# Redesigning a nanobody against glucosamine 6-phosphate N-acetyltransferase

The target was glucosamine 6-phosphate N-acetyltransferase from green plants (Viridiplantae).

Target sequence: MSKRKDTYKVVVIEDLDKGSIIATATLVVELKFIRGCSKCGHIEDVVVDSTYRGLRLGLRIIEALMKAAEEAGCYKVILDCSEENVPFYEKCGLIKKEVQCVRYL

Starting nanobody, numbered sequentially along the chain: EVQLVESGGGLVQPGGSLRLSCAASGRNINLLAGGWYRQAPGKGRELVAGISNSGSGTGYADSVKGRFTISRDNAKNTLYLQMNSLRPEDTAVYYCAFGLSDRGNPGIVIFLYWGQGTLVTVSS

This is the structural model for those sequences.
Amino acid sequence: MSKRKDTYKVVVIEDLDKGSIIATATLVVELKFIRGCSKCGHIEDVVVDSTYRGLRLGLRIIEALMKAAEEAGCYKVILDCSEENVPFYEKCGLIKKEVQCVRYL
Amino acid sequence: EVQLVESGGGLVQPGGSLRLSCAASGRNINLLAGGWYRQAPGKGRELVAGISNSGSGTGYADSVKGRFTISRDNAKNTLYLQMNSLRPEDTAVYYCAFGLSDRGNPGIVIFLYWGQGTLVTVSS
Repeated sequence: MSKRKDTYKVVVIEDLDKGSIIATATLVVELKFIRGCSKCGHIEDVVVDSTYRGLRLGLRIIEALMKAAEEAGCYKVILDCSEENVPFYEKCGLIKKEVQCVRYL
Repeated sequence: EVQLVESGGGLVQPGGSLRLSCAASGRNINLLAGGWYRQAPGKGRELVAGISNSGSGTGYADSVKGRFTISRDNAKNTLYLQMNSLRPEDTAVYYCAFGLSDRGNPGIVIFLYWGQGTLVTVSS
């Protein structure tokens, strides 16, 4: 139970004036035992309210997740995205590396 | 590294009061905006109350206005939620959170530090 708090780190961007969540995402911290217990961060479930323009919410939430990963001791951070979103993540400092393969069950 | 520990939750009758505390360690909270969130079973997490880093600005969800008061004591590194006139619909796990205000948009807060939550049950 308490181990899951170190594994999942939630970031929320709130508009306090409206009481609205306008962006959210999760960092999942994977502990890699083979590499001397190194940590890899996984960005998941990124949602940004597209009606909030000029605030760079996408960039801001990725930067907050990178800060959370650094504080957790992650040596890298990865995510999966559509080809359409690759340029956005490249602006956030990530690089395209590999592709996701999936099997639905 | 910030650790947040909530306390003060429990079982209370309708109309009763509870005071939640959130003790922070590992970082001074005096530059961080604070918030209390709650999550009822089967529902998403929602902001209940927010407070600026200085304590001068506060905001509340409509469902709790006039009943709940957020406050902070930066010298004690602690955030509080005074909950009065509790109703069964206030039953939830309550989470404290801290985050950074946007310098250009101070009503926009990036909450990245979270407690484990404390259960509040309002039941006869």

All structures and binding effects described here were computed, not measured.

## The CDR3 strand

The first candidate changed binder glycine 107 to leucine in CDR3, where the glycine shared a backbone hydrogen bond with target Leu16. Set against the starting design, our reference, it was predicted to bind more weakly and was dropped. It could not be placed reliably on the target, so no contacts explained the loss.

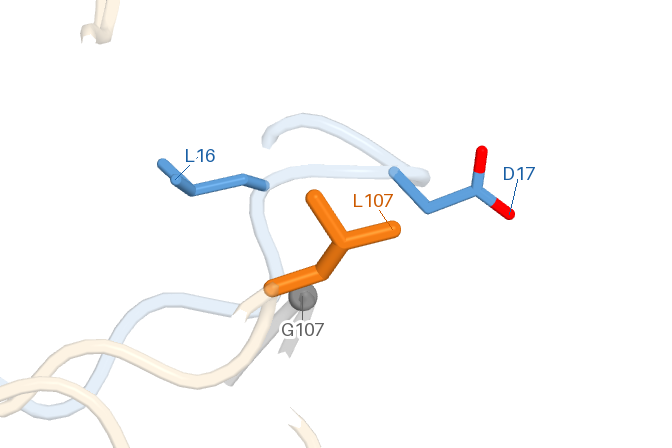
Glycine 107 to leucine beside target Leu16 and Asp17, with the old residue gray, the new one orange and the target blue. In every panel, a dashed line is a polar contact in that particular model; the text goes by what most predictions agree on, which may be fewer bonds.

Next came binder isoleucine 110 to methionine, replacing a side chain that rested on target Ile13. Predicted binding improved, and this became the reference. Methionine kept that contact and also reached target Val11 and Ala64. Binder Leu112 settled onto Val11, while binder Tyr113 lost its hydrogen bond to target Glu71. The longer, unbranched chain probably fitted better between the target's strand and helix.

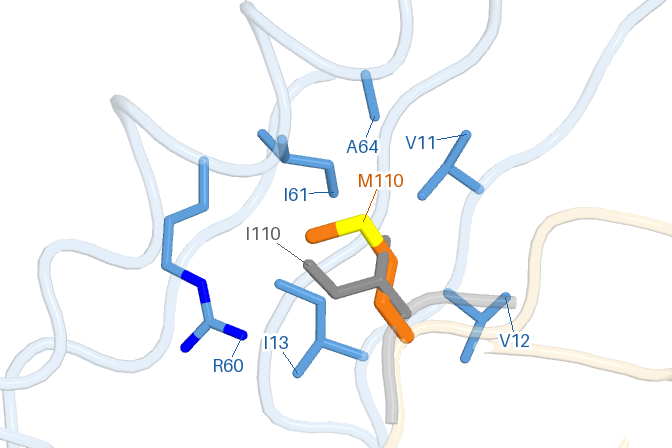
Isoleucine 110 to methionine, with target Val11, Ile13 and Ala64.

Binder valine 109 to isoleucine was then paired with leucine 112 to valine. Val109 bonded to the backbone of target Glu14 and leaned on Leu16, while Leu112 touched target Val11. As a result of the pair, computed affinity decreased, and neither was kept. Both new residues preserved those contacts, but binder Phe111 left target Leu16, and binder Glu1 approached the like-charged target Asp6. Neither replacement could be blamed individually.

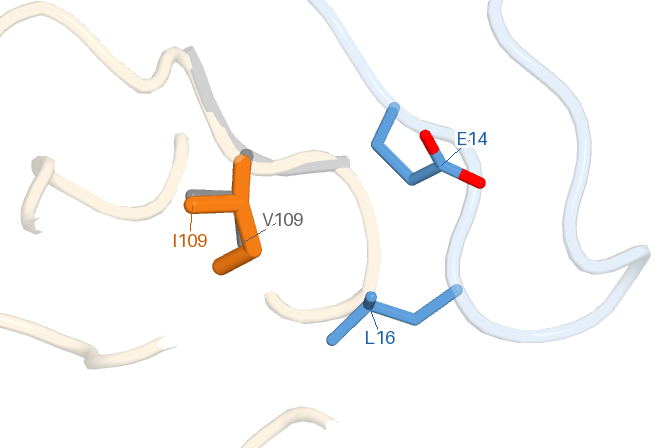
Valine 109 to isoleucine, with target Glu14 and Leu16.

## The helix face and the strand edge

Binder aspartate 102, which lay against target Arg60 in a salt bridge, was changed to phenylalanine. Compared with the reference, this variant was a stronger predicted binder and was carried forward. The ring contacted target Ile13, Leu55, Leu57 and Arg60, and binder Ile108 traded target Asp15 for Tyr52. Burying this largely nonpolar patch was presumably worth more than an ion pair competing with water.

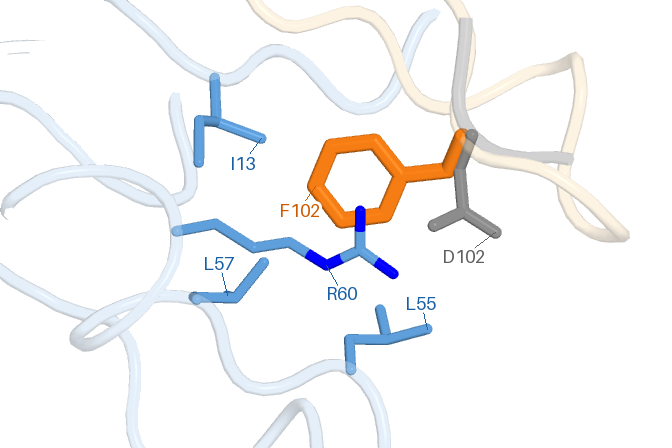
Aspartate 102 to phenylalanine, with target Ile13, Leu55, Leu57 and Arg60.

The following candidate changed binder phenylalanine 111 to leucine. The phenylalanine paired its backbone with target Val12 and lay across Glu14 and Leu16. Modelled binding was severely impaired, so the reference stood. Leucine kept the backbone bond but lost the packing, despite new contacts elsewhere. A broad, flat ring seemed to cover this surface in a way leucine could not.

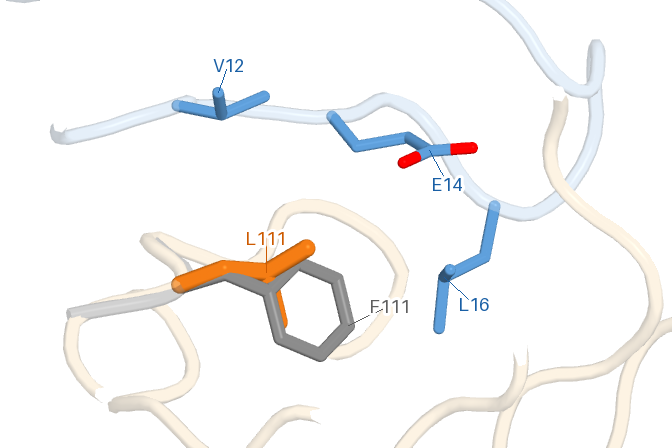
Phenylalanine 111 to leucine, with target Val12, Glu14 and Leu16.

Binder arginine 103 to proline came together with glycine 107 to leucine. The arginine had no steady partner, and the glycine had its backbone bond to target Leu16. With both replacements, predicted affinity increased, giving a new reference. Pro103 grazed target Arg60, while Leu107 kept the bond and added packing against Leu16. Since that leucine alone had hurt the starting design, its effect apparently depended on context. Proline may have stiffened the loop favorably, or the earlier replacements may have helped.

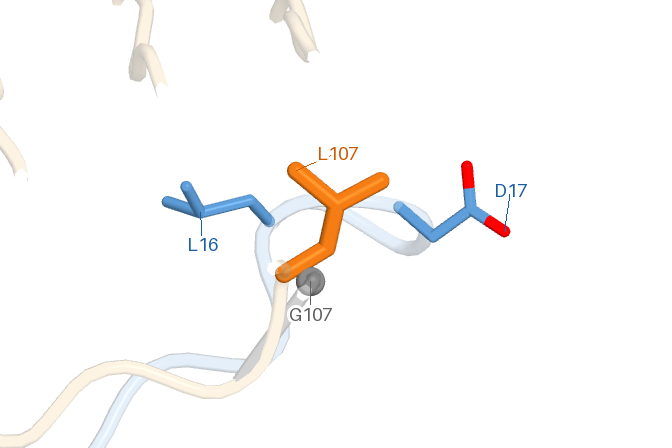
Glycine 107 to leucine, with target Leu16 and Asp17.

Another pair changed binder leucine 107 to lysine and valine 109 to aspartate. Both old residues made backbone bonds to the target and touched its Leu16. Against the reference, the variant was a far weaker predicted binder and was discarded. No trustworthy bound arrangement emerged. Charges around a nonpolar leucine were a plausible cause, though their separate effects were unknown.

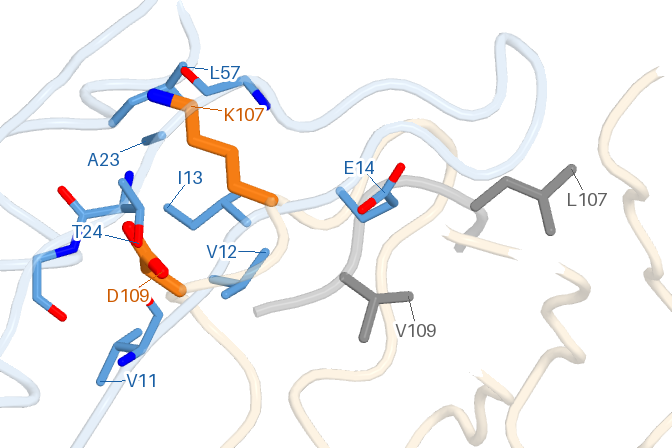
Leucine 107 to lysine and valine 109 to aspartate, overlaid on the earlier design's pose, with target residues including Ile13, Glu14 and Ile22.

Binder phenylalanine 102 to aspartate then replaced the ring lying on target Ile13, Leu55, Leu57 and Arg60. Computed binding was impaired, and phenylalanine stayed. Aspartate recovered only the salt bridge to Arg60, and binder Ile108 shifted from target Tyr52 to Ile22. This again suggested that covering the patch mattered more than pairing the charge.

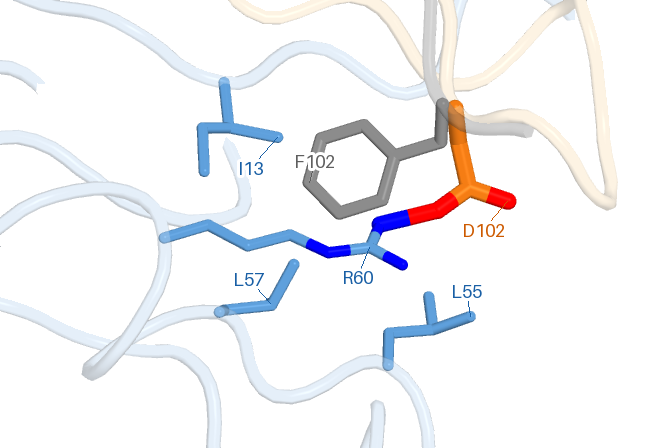
Phenylalanine 102 to aspartate, with target Ile13, Leu55, Leu57 and Arg60.

## The periphery and the end of CDR3

Binder glycine 57 to serine, in CDR2, was combined with leucine 100 to glutamate, in CDR3. Neither original residue touched the target consistently. Predicted affinity held, and the reference was retained. The new residues made no steady contact either, which probably explained the indifference.

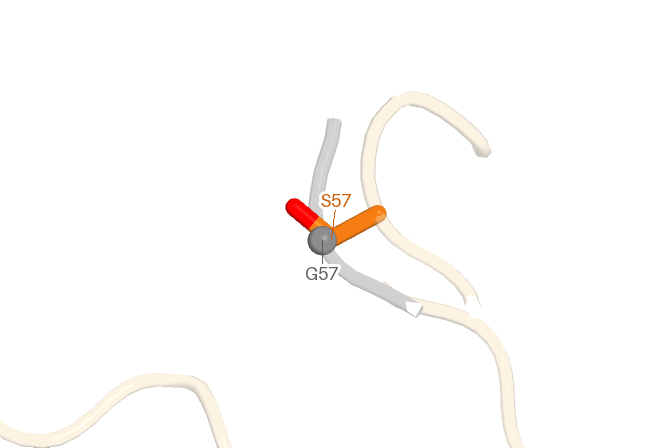
Glycine 57 to serine, with no target residue near enough to draw.

The next candidate changed binder phenylalanine 111 to tyrosine and tyrosine 113 to glycine. Phe111 covered target Glu14 and Leu16, whereas Tyr113 only brushed target Lys9. Beside the reference, this was a much weaker binder in the prediction and was set aside. Tyr111 kept the backbone bond to target Val12 and the packing on Glu14, but both it and binder Leu47 lacked contact with target Leu16. The added hydroxyl might have displaced the ring, or glycine might have loosened the strand.

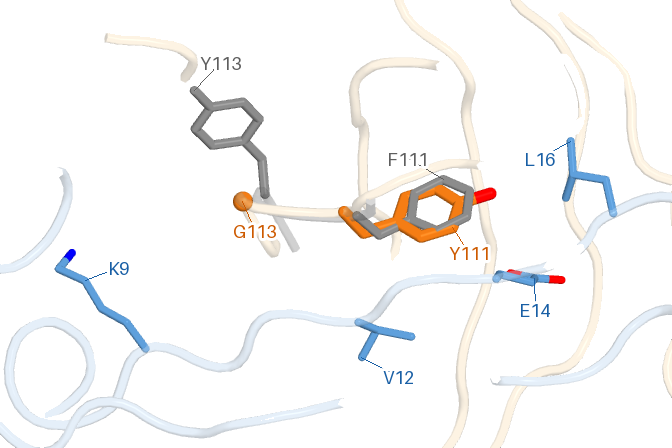
Phenylalanine 111 to tyrosine and tyrosine 113 to glycine, with target Lys9, Val12, Glu14 and Leu16.

Binder phenylalanine 111 to isoleucine replaced the same ring over target Glu14 and Leu16. Predicted binding was badly impaired, and the ring stayed. Isoleucine bonded to and rested on target Val12 alone. Binder Leu112 also lost target Val11, and framework Trp114 lost target Val10 and Val12. As with leucine, an aliphatic chain seemed a poor substitute, here unsettling its neighbors too.

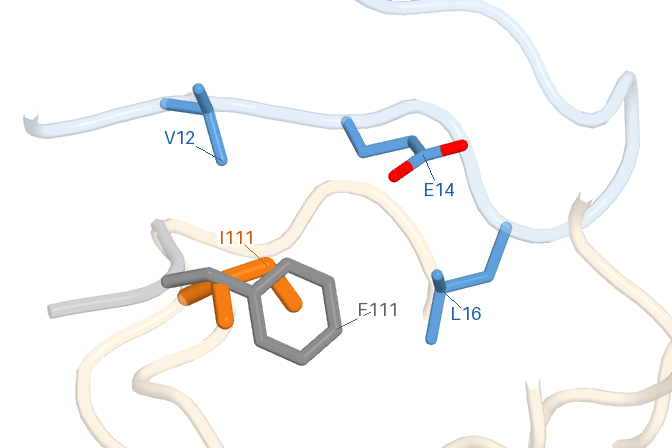
Phenylalanine 111 to isoleucine, with target Val12, Glu14 and Leu16.

Binder valine 109 to lysine was tried with methionine 110 to asparagine. The valine had engaged target Glu14 and Leu16, and the methionine target Val11, Ile13 and Ala64. As a result, expected affinity fell sharply, and the pair was rejected. The binding geometry was too uncertain to interpret, but polar side chains likely sacrificed nonpolar packing on both faces of the strand.

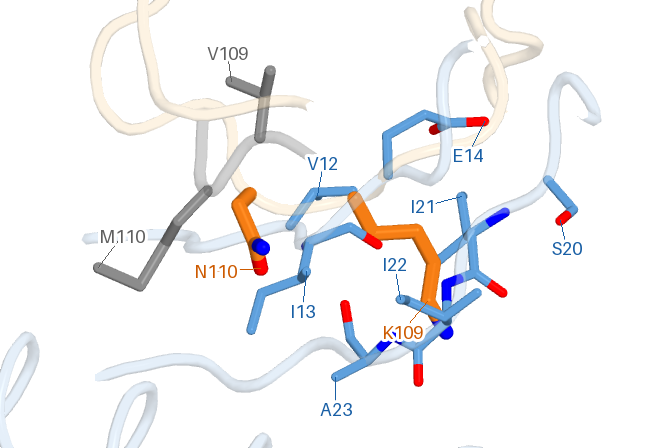
Valine 109 to lysine and methionine 110 to asparagine, overlaid on the earlier design's pose, with target residues including Val12, Ile13 and Glu14.

Binder leucine 112 to isoleucine altered a residue that touched target Val11 and made a backbone hydrogen bond to target Lys9. The variant was predicted to bind about as well as the reference, which stayed. Isoleucine merely skimmed target Val10, suggesting that leucine's particular contacts were dispensable.

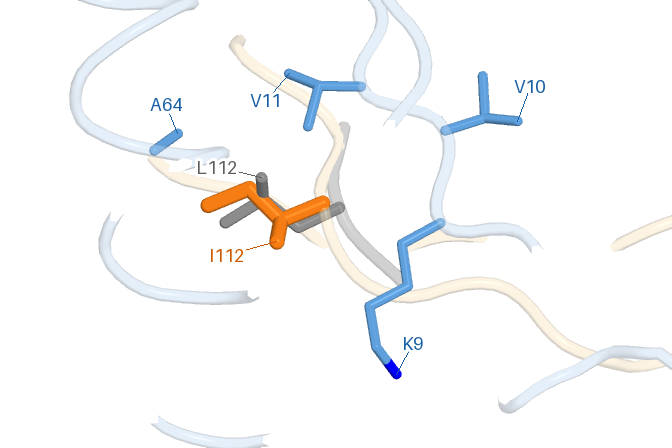
Leucine 112 to isoleucine, with target Lys9, Val10, Val11 and Ala64.

Binder leucine 112 to aspartate started from the same contacts with target Lys9 and Val11. Modelled binding was impaired, so leucine remained. Aspartate held the Lys9 bond but not the Val11 packing. Because isoleucine had shed that packing harmlessly, the likelier cost was putting a charge beside a nonpolar surface.

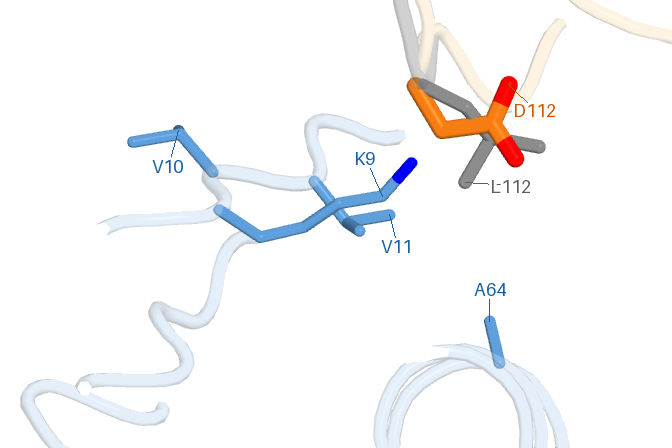
Leucine 112 to aspartate, with target Lys9, Val10, Val11 and Ala64.

## Around target Ile13 and Leu16

Binder phenylalanine 102 to aspartate was combined with methionine 110 to isoleucine. The old residues both touched target Ile13 and reached the neighboring helix. With the two reversions, computed affinity decreased steeply, and neither was adopted. Asp102 formed its salt bridge with target Arg60 and Ile110 touched target Ile13 and Arg60, but their predecessors' contacts with target Val11, Leu55, Leu57 and Ala64 were gone. The loss exceeded that from aspartate alone, suggesting that both positions contributed.

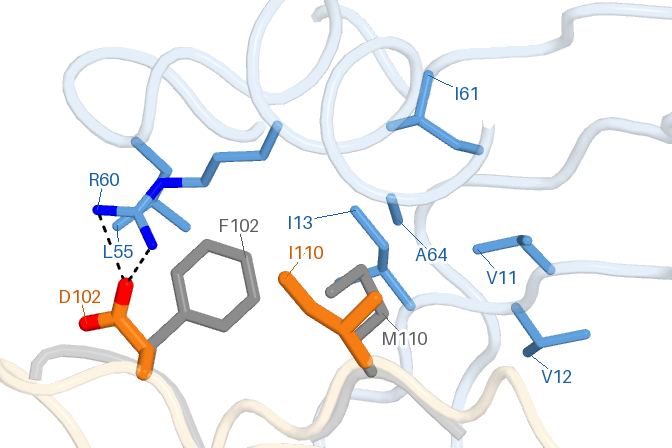
Phenylalanine 102 to aspartate and methionine 110 to isoleucine, with target Val11, Ile13, Leu55, Arg60 and Ala64.

Binder methionine 110 to isoleucine was then made alone, at the site spanning target Val11, Ile13 and Ala64. Relative to the reference, it was a weaker predicted binder and was dropped. Isoleucine reached only Ile13, and binder Leu112 lost target Val11. Binder Tyr113 regained its bond to target Glu71, apparently too little to make up for methionine's reach.

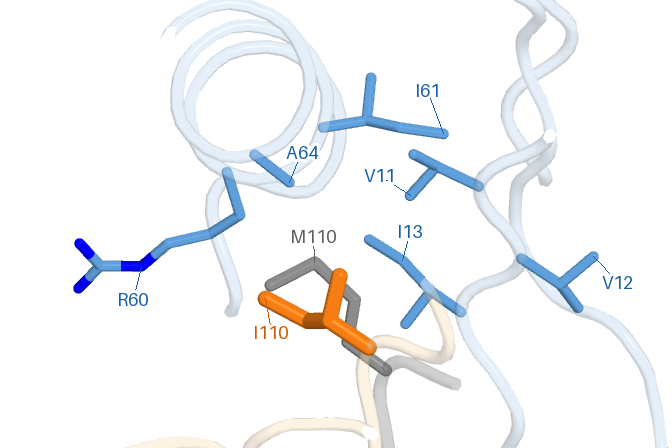
Methionine 110 to isoleucine, with target Val11, Ile13 and Ala64.

Binder valine 109 to isoleucine was also tested singly, where valine bonded to the backbone of target Glu14 and touched Leu16. Predicted binding was essentially unchanged, and valine stayed. Isoleucine kept both interactions. Binder Phe111 lost target Leu16, so that contact alone seemed unable to explain the ring's importance. The result also hinted that leucine 112 to valine had hurt the earlier pair, although the background differed.

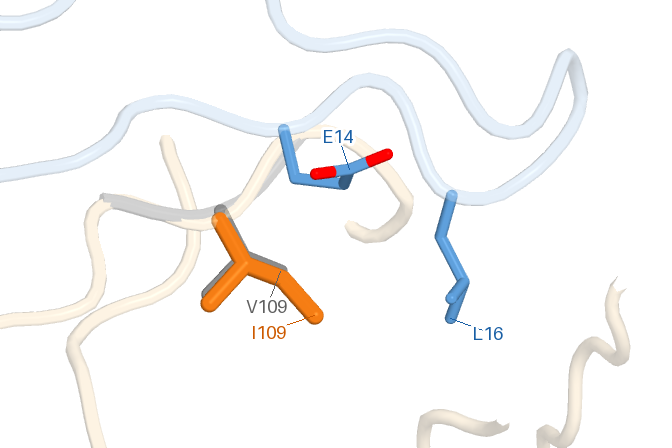
Valine 109 to isoleucine, with target Glu14 and Leu16.

Binder valine 109 to asparagine began from those same contacts with target Glu14 and Leu16. As a result of this replacement, predicted affinity dropped greatly, and the reference stood. Asparagine kept the backbone bond and added a hydrogen bond to Glu14, but neither it nor binder Phe111 touched target Leu16. The polar bond probably could not repay the lost nonpolar cover, and asparagine also favors strands less than valine does.

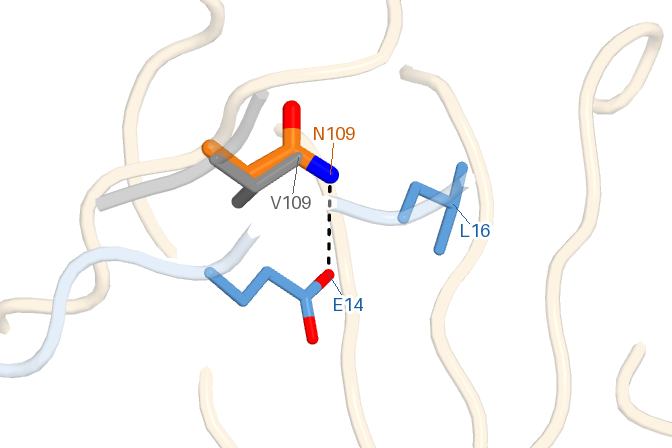
Valine 109 to asparagine, with target Glu14 and Leu16.

## The whole interface

The best design carried aspartate 102 to phenylalanine, arginine 103 to proline, glycine 107 to leucine and isoleucine 110 to methionine. It was predicted to bind far better than the start, with moderate confidence in the modelled interface.

Final sequence: EVQLVESGGGLVQPGGSLRLSCAASGRNINLLAGGWYRQAPGKGRELVAGISNSGSGTGYADSVKGRFTISRDNAKNTLYLQMNSLRPEDTAVYYCAFGLSFPGNPLIVMFLYWGQGTLVTVSS

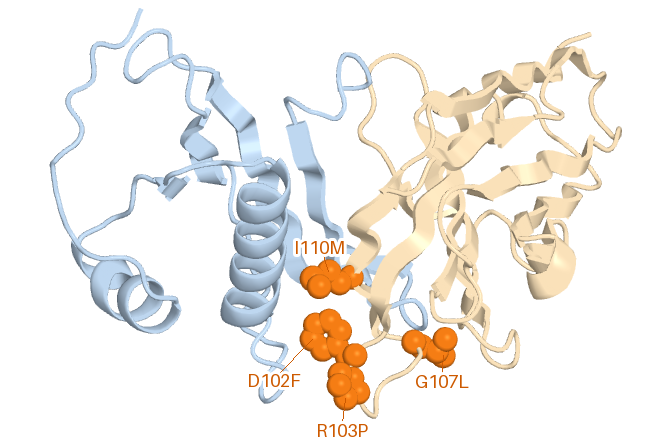
The final complex, with the target pale blue, the binder pale orange and side chains that differ from the start as orange spheres.

The predictions favored a CDR3 that paired its backbone, through binder positions 107, 109 and 111, with target Leu16, Glu14 and Val12, and covered the surrounding surface with nonpolar side chains. On one face, they preferred phenylalanine at 111 and valine or isoleucine at 109. Toward the target's helix, they preferred methionine at 110 and phenylalanine at 102, converging on target Ile13. Binder position 112 accepted leucine or isoleucine, while leucine at 107 was favored only in the design that also introduced Pro103. The binder's framework added support, with Tyr37 and Leu47 at target Glu14 and Trp114 at target Val10 and Val12.

The predictions argued against aliphatic substitutes at 111, against polar or charged side chains along this strand, and against giving up nonpolar packing for a salt bridge or an extra hydrogen bond.